The binder covers a largely helical surface on a thioredoxin domain-containing protein from Halothiobacillus. Two stretches of the target chain meet here, presenting aromatic and aliphatic side chains bordered by charged groups.

Target sequence: MNRFFSYANRQLSGVLMLAWLSFTPAFASPAPEPQPSGVAMIGNVAFVDHLLNLPADFAVMREQHIPMMIFFHASYCGYCNQVDDRFLIPMRKDPEFQNRLLIRRVKIDADTKYIGLDGKTHDYPFLANQLGVRGVPYILFLAPDGSRITSIQGTAFDYYGYYLSKDIDLATDCAKKPAQPKCDGRKDGAGL

The starting design is a 63-residue minibinder: QYSKEEIERMKKFLEFIEEEAKNGEMTASSAKFQLRLFKYFYKDPNKELVEKFEKLVEKLEKQ

Here is the predicted structure of the unmutated complex.
Amino acid sequence: MNRFFSYANRQLSGVLMLAWLSFTPAFASPAPEPQPSGVAMIGNVAFVDHLLNLPADFAVMREQHIPMMIFFHASYCGYCNQVDDRFLIPMRKDPEFQNRLLIRRVKIDADTKYIGLDGKTHDYPFLANQLGVRGVPYILFLAPDGSRITSIQGTAFDYYGYYLSKDIDLATDCAKKPAQPKCDGRKDGAGL
Amino acid sequence: QYSKEEIERMKKFLEFIEEEAKNGEMTASSAKFQLRLFKYFYKDPNKELVEKFEKLVEKLEKQ
């Protein structure tokens, strides 16, 4: 690897060149682009996806100051399908939400592998156990530092959208202003 | 077609939302989401209920 760029940018004139060369617009707004099948992006990760690469997702969360919402579900869970169809699909189609959070889906009964924050490969049962998820549907909000903000489980169906929106507002605020007592969800379980 | 029970649940939900807004527990963003959910699930929603929701959203946006 050629280190010439680093040294050239550290001299007096090079400080501006270093800032110019070292900080590509990769952190700028997502480029206007055609997305395959209408996939919305936040930085270089999808707005909604399966949970596959936590280091990449959390890098974007720290840069953009946004939370992650994890929807835990299972193939045997008809109620999960109703929650998804009635609340989560309309939410992720609504432009109001597309730059406020990352949405990640975890099918707890699948063999799906993901890269953890430790850089190691794990599966979804490991993730669910680490985060204390014992039943589905379960929605969990994590801050950019991996800490637990809040979660949704056992909410009456007619009120699900209300509590979802209230918790999105809380998680959004906590991702921008993390040192608030209301942002500490440790009483309800672990973070990452 | 909506059953009488479904209509009653819709009305009770809107009363709950109005009370939460009155108590300062609802943002304009949350109210907009509730309105979108309402329109998304009810293919021919009751216009009176939609108008109540729209007025609530407008009120919260001005605060």

Residues numbered up to 63 belong to the binder, and all higher numbers to the target. The binder's first helix lies against Tyr159 and Tyr162, a connecting loop reaches Asp169, and the second helix crosses Phe87, Pro90, Met91 and Phe97. Binding was never measured, and every structure and outcome here is a computed prediction.

## Ser29 to Tyr

The variant with Ser29 to Tyr is predicted to have lower affinity than the starting design. Ser29, early in the second helix, hydrogen-bonds to the target's Glu96 and Arg100. With tyrosine, the binder cannot be placed reliably on the target. The ring may be too bulky for this polar spot, and the starting design remains the running best.

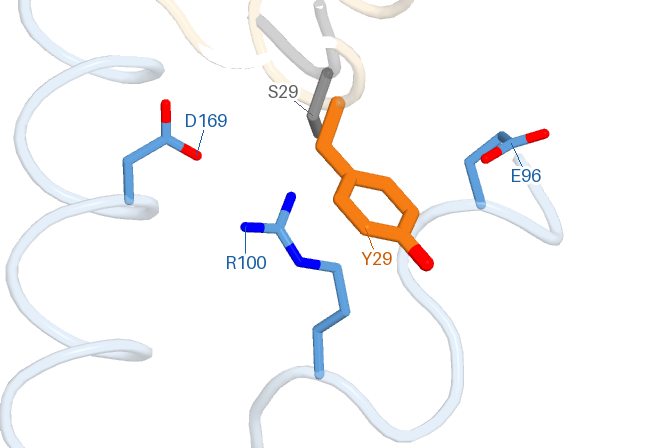
Ser29 to Tyr near Glu96, Arg100 and Asp169, with the old side chain in gray, the new one in orange and target residues in blue. In every panel, a dashed line is a polar contact in that particular model; only those that persist from model to model count as bonds in the text.

## Phe13 to Asp

Introducing Phe13 to Asp is expected to lower binding. Phe13 rests against Tyr159 and Tyr162 from the first helix, whereas the variant's binding mode is uncertain. Aspartate probably fails to replace the aromatic surface and may be repelled by the target's Asp158. The mutation is dropped.

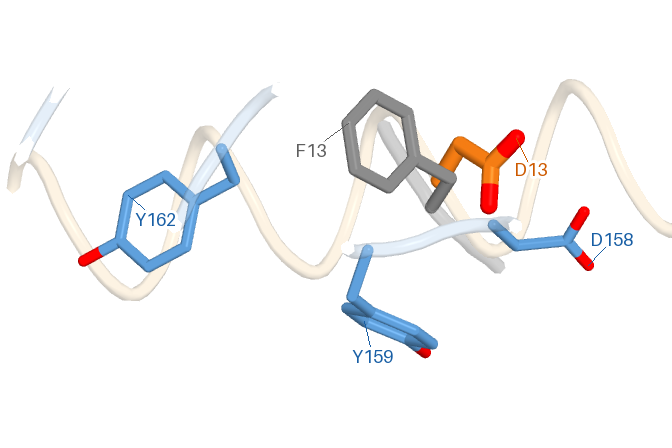
Phe13 to Asp near Asp158, Tyr159 and Tyr162, with the variant laid onto the earlier design's pose.

## Glu20 to Lys

Carrying Glu20 to Lys, the binder is predicted to bind better and becomes the running best. Glu20, late in the first helix, touches and hydrogen-bonds to Tyr162 and forms a salt bridge with Lys166. Lysine keeps only the packing against Tyr162.

Elsewhere, the binder's Glu25 trades its own salt bridge to Lys166 for a backbone hydrogen bond to Tyr162, while the Ser29–Arg100 and Phe33–Gly161 contacts disappear. The loop may settle more favorably, but the contacts alone do not explain the gain.

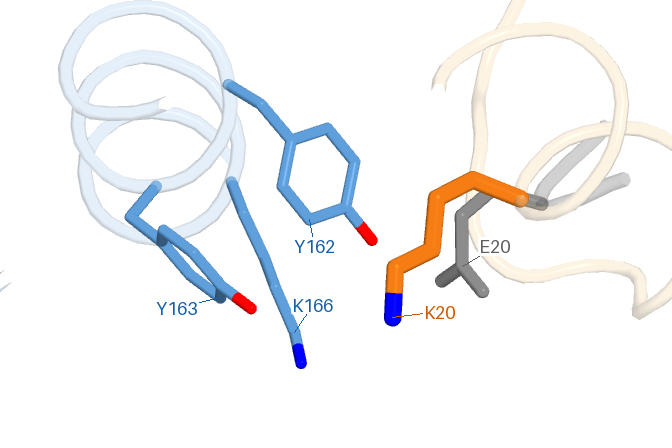
Glu20 to Lys beside the target's Tyr162, Tyr163 and Lys166.

## Arg9 to Leu

The sequence containing Arg9 to Leu is predicted to bind more loosely. Arg9, in the first helix, forms a salt bridge with Asp158, whereas the shorter, uncharged leucine makes no lasting contact. A new bridge from Lys32 to Glu96 apparently does not compensate, so arginine stays.

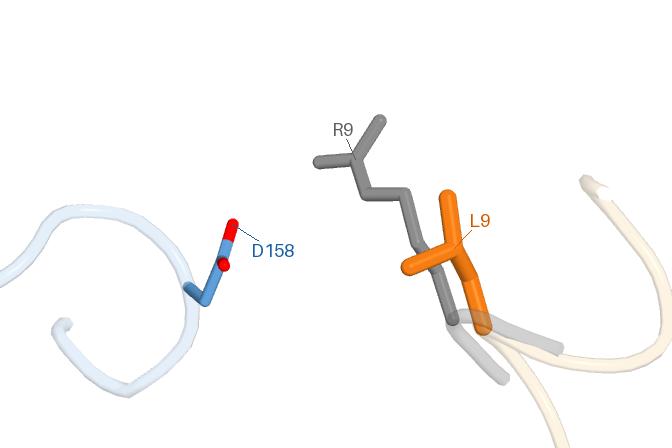
Arg9 to Leu beside the target's Asp158.

## Phe41 to Asn

The model classes Phe41 to Asn as affinity-enhancing. Phe41, at the far end of the second helix, lies against Arg86. Asparagine retains this contact and adds a hydrogen bond to the Arg86 backbone, which a phenyl ring cannot make. Leu37 also gains contact with Gly161. The new polar interaction plausibly helps, and the variant becomes the running best.

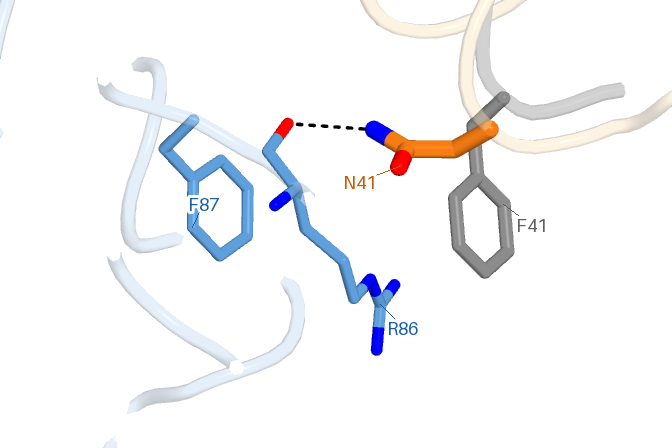
Phe41 to Asn beside the target's Arg86 and Phe87.

## Ile17 to His

Introducing Ile17 to His is predicted to raise binding. In the running best, Ile17 of the first helix has no persistent target contact. Histidine reaches Tyr162, where its flat ring may complement the tyrosine's. Lys32 gains contact with Glu96 and Gln34 with Gly161, although Ser29 loses its hydrogen bond to Glu96. His17 is carried forward.

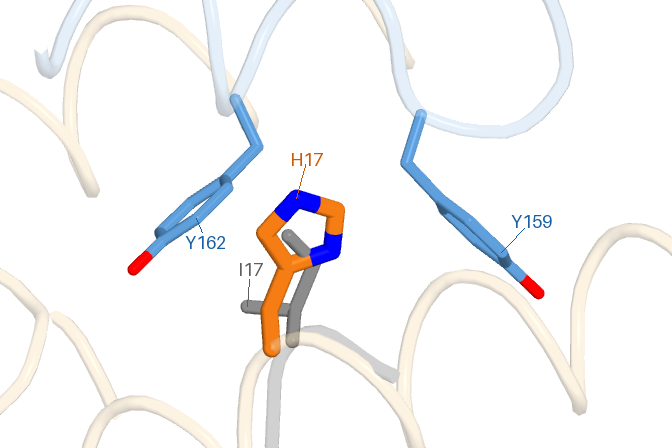
Ile17 to His beside the target's Tyr159 and Tyr162.

## Tyr2 to Pro and Gln34 to Asn

Carrying Tyr2 to Pro and Gln34 to Asn, the binder is expected to bind better than the running best. Position 2, in the N-terminal tail, has no stable target contact with either residue. Gln34, in the second helix, lies against Gly161 and Tyr162 and hydrogen-bonds to both backbones and to Ser165. The shorter asparagine keeps only the bonds to the Tyr162 backbone and Ser165.

Phe33 regains Gly161 and Ser29 regains Glu96, while Lys32 loses its packing against Glu96. A smaller amide may let the helix seat better, but the two mutations' contributions cannot be separated. Both are carried forward.

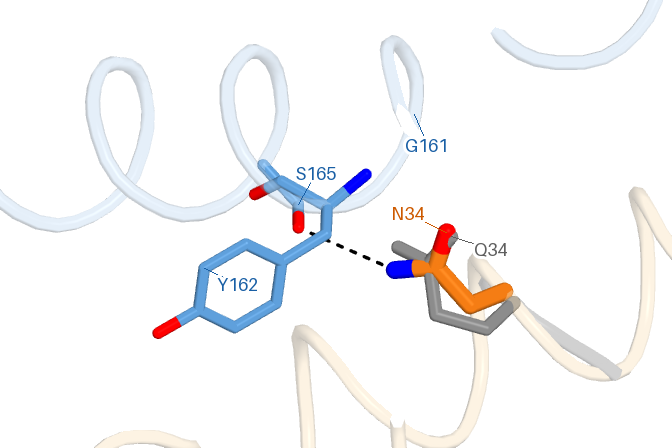
Gln34 to Asn beside the target's Gly161, Tyr162 and Ser165.

## Ser30 to Ala and Phe33 to Tyr

The sequence containing Ser30 to Ala and Phe33 to Tyr is predicted to bind with about the same tightness. Both positions lie in the second helix. Alanine gives up the serine's hydrogen bond to Ser165 and only grazes the target. Phe33 sits among Met91, Phe97, Gly161, Leu164 and Ser165; tyrosine loses Leu164 but hydrogen-bonds to the Phe87 backbone. The effects may cancel, or each may be small. Neither mutation is kept.

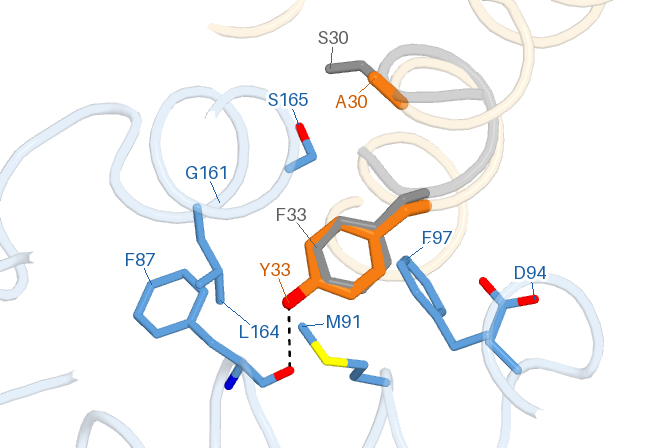
Phe33 to Tyr and Ser30 to Ala, with the target's Phe87, Met91, Phe97, Leu164 and Ser165.

## Asn41 to Trp

Asn41 to Trp is classed as affinity-preserving in the prediction. Like asparagine, tryptophan touches Arg86 and hydrogen-bonds to its backbone, and it also reaches Phe87 and Asp158. Both residues have a side-chain donor that the original phenylalanine lacks, suggesting that this bond matters more than size. Asn41 stays.

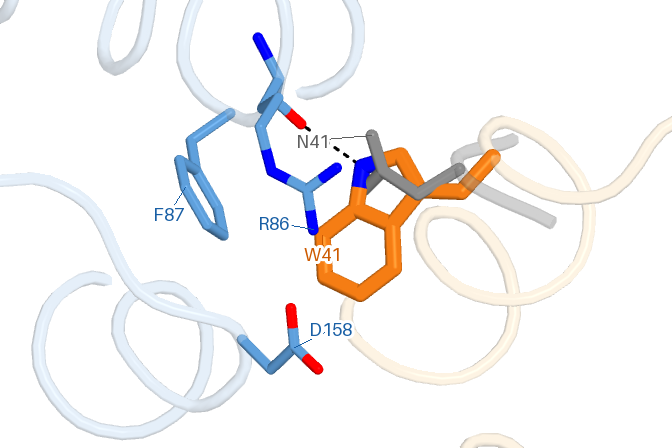
Asn41 to Trp beside the target's Arg86, Phe87 and Asp158.

## Phe16 to Trp

Introducing Phe16 to Trp is predicted to lower binding sharply. From the first helix, Phe16 touches Tyr159, Tyr162 and Tyr163. Tryptophan loses Tyr163, and its neighbors are disturbed too: Phe13 leaves Tyr159 and His17 leaves Tyr162. The larger ring probably pries apart a closely fitted aromatic cluster, so phenylalanine is retained.

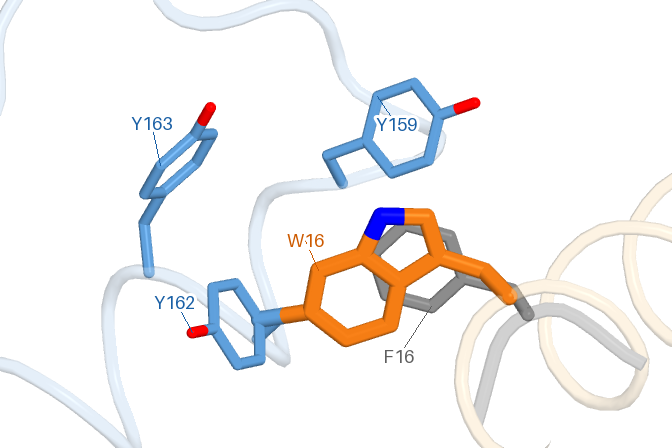
Phe16 to Trp beside the target's Tyr159, Tyr162 and Tyr163.

## His17 to Met

Carrying His17 to Met, the binder is predicted to bind worse than the running best. Methionine still touches Tyr162, while Gly161 loses contact with Phe33 and gains it with Asn34. Reaching the tyrosine is apparently not enough. Since histidine outperforms both isoleucine and methionine, its ring shape or polarity may matter, and it stays.

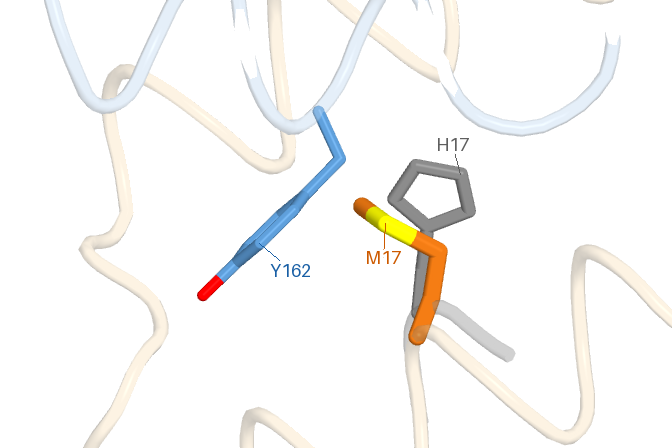
His17 to Met beside the target's Tyr162.

## Leu37 to Ile

The sequence containing Leu37 to Ile is expected to bind about as tightly as the running best. Leu37, in the second helix, covers Phe87, Pro90 and Gly161. Isoleucine keeps the first two, and Asn34 takes up contact with Gly161. This nonpolar patch seems to accept either branching pattern, and Leu37 remains.

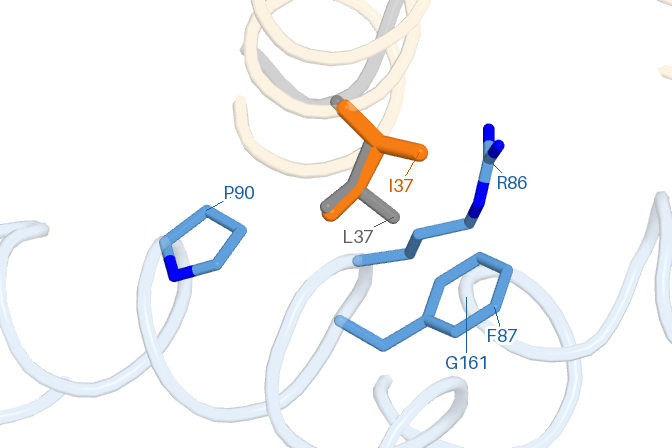
Leu37 to Ile near the target's Arg86, Phe87, Pro90 and Gly161.

## Met26 to Leu

The model rates Met26 to Leu as roughly neutral for affinity. Both side chains reach Tyr162 from the loop, although His17 loses its contact with that ring in the variant. Either aliphatic residue appears adequate here, and the running best is unchanged.

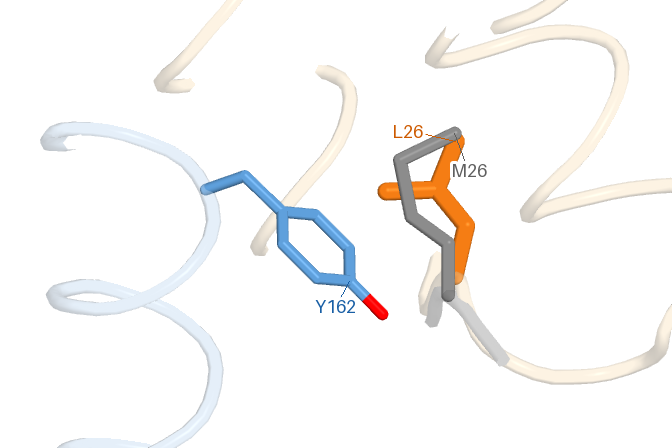
Met26 to Leu beside the target's Tyr162.

## Tyr40 to Leu

Introducing Tyr40 to Leu is predicted to leave binding intact. Both residues lie against Pro90 from late in the second helix, and nearby contacts shift with little net effect. Covering the proline apparently requires neither a ring nor a hydroxyl. With no clear gain, Tyr40 stays.

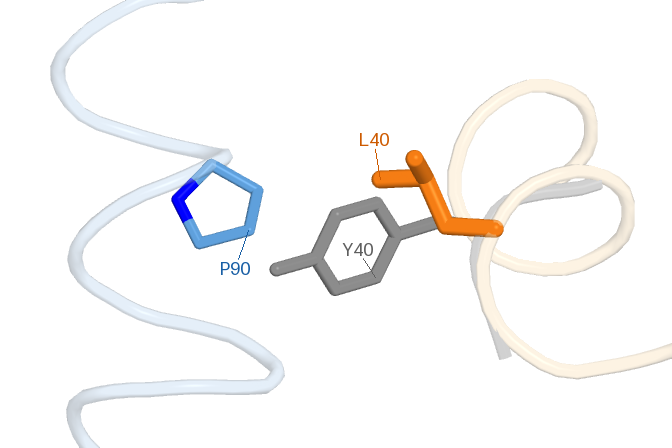
Tyr40 to Leu beside the target's Pro90, with the old binder laid onto the new pose.

## Arg9 to Leu and Lys20 to Pro

Carrying Arg9 to Leu and Lys20 to Pro, the binder is predicted to bind far worse. Leucine again forfeits the salt bridge to Asp158. Proline still touches Tyr162, but the Phe13–Tyr159 contact and the Glu25 backbone bond to Tyr162 are lost.

Arg9 to Leu alone was less damaging in an earlier design, so proline probably adds to the harm. Lacking a backbone NH, it may distort the first helix, although it is not tested alone. Both mutations are discarded.

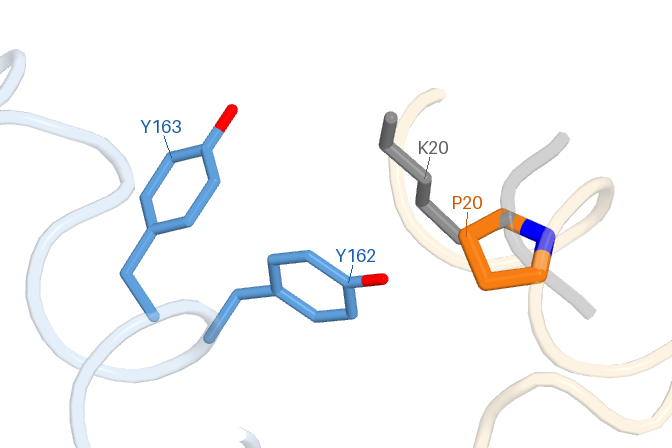
Lys20 to Pro beside the target's Tyr162 and Tyr163.

## Phe33 to Met

The sequence containing Phe33 to Met is predicted to bind more loosely. Methionine retains Met91, Phe97, Leu164 and Ser165, and exchanges Gly161 for Ile168. A flexible chain may fill this pocket less well than a rigid ring, consistent with the tolerance of tyrosine alongside Ser30 to Ala. Phe33 is retained.

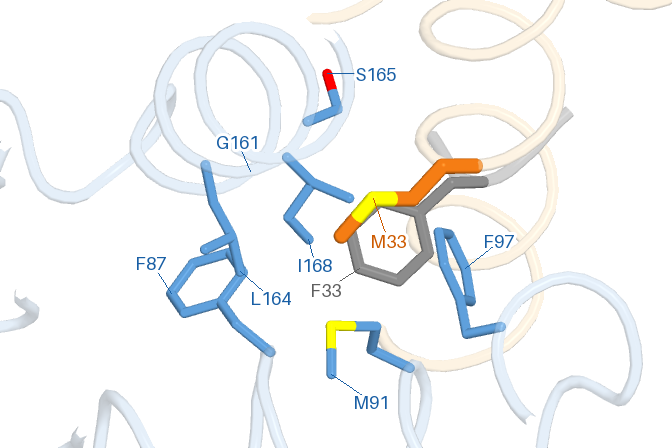
Phe33 to Met among the target's Phe87, Met91, Phe97, Gly161, Leu164, Ser165 and Ile168.

## Thr27 to Asn

Thr27 to Asn is computed to preserve affinity. Either loop residue hydrogen-bonds to Asp169, although Asn34 loses its bond to Ser165 in the variant. A small polar side chain seems sufficient, and Thr27 stays.

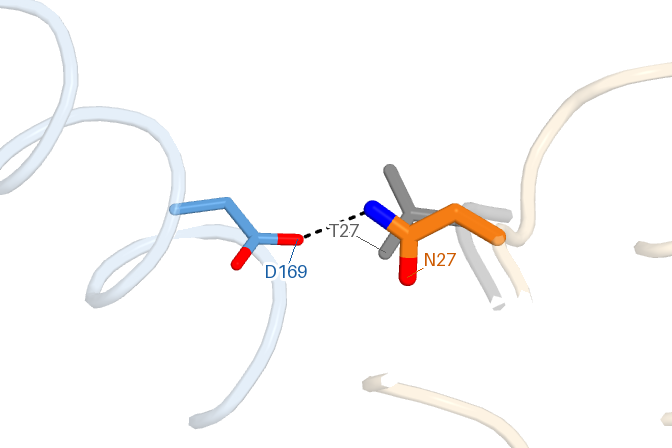
Thr27 to Asn beside the target's Asp169.

## Asn34 to Leu

Introducing Asn34 to Leu is expected to lower binding greatly. Leucine lies against Gly161 and Tyr162 but cannot reproduce the amide's hydrogen bonds to the Tyr162 backbone and Ser165. Phe33 also loses Gly161 and Leu164, and Phe13 loses Tyr159. Covering polar groups without offering them a partner is probably costly, and the mutation is rejected.

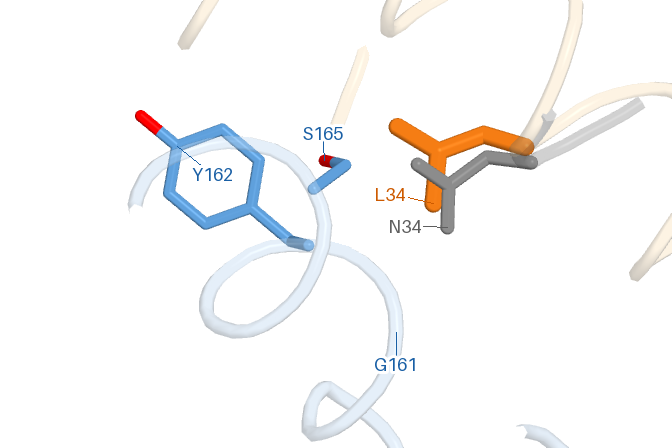
Asn34 to Leu beside the target's Gly161, Tyr162 and Ser165.

## The resulting design

The best design overall carries Tyr2 to Pro, Ile17 to His, Glu20 to Lys, Gln34 to Asn and Phe41 to Asn. Its interface is modelled with confidence, and its predicted binding is far better than that of the starting design.

Final sequence: QPSKEEIERMKKFLEFHEEKAKNGEMTASSAKFNLRLFKYNYKDPNKELVEKFEKLVEKLEKQ

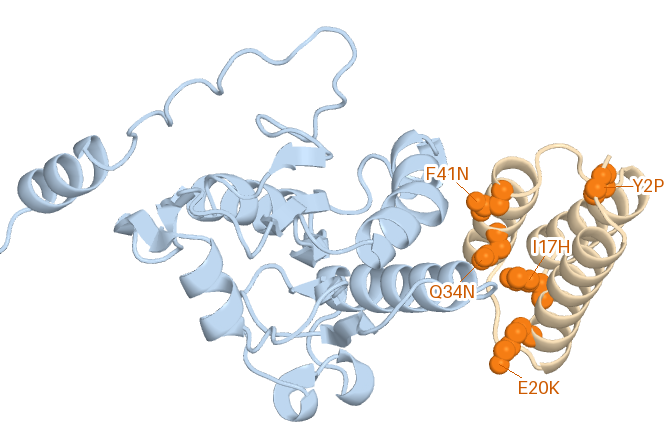
The final complex, with the target in pale blue, the binder in pale orange and side chains that differ from the start as orange spheres.

The predictions favor a binder built around two nonpolar regions of this target. The tyrosine cluster at 159, 162 and 163 is best met by phenylalanines at binder positions 13 and 16, supported by His17 and Lys20. The pocket lined by Met91, Phe97 and Leu164 prefers an aromatic ring at position 33. Positions 26, 37 and 40 accept the alternative hydrophobic residues tried.

The favored polar partners are arginine at position 9 for Asp158, serine at 29 for Glu96 and Arg100, and a small amide at 34 for Ser165 and the Tyr162 backbone. Hydrogen-bond donors suit position 27, facing Asp169, and position 41, facing the Arg86 backbone. The predictions argue against extra bulk at 16 or 29, aspartate at 13, methionine at 17 or 33, leucine at 9 or 34, and probably proline within the first helix.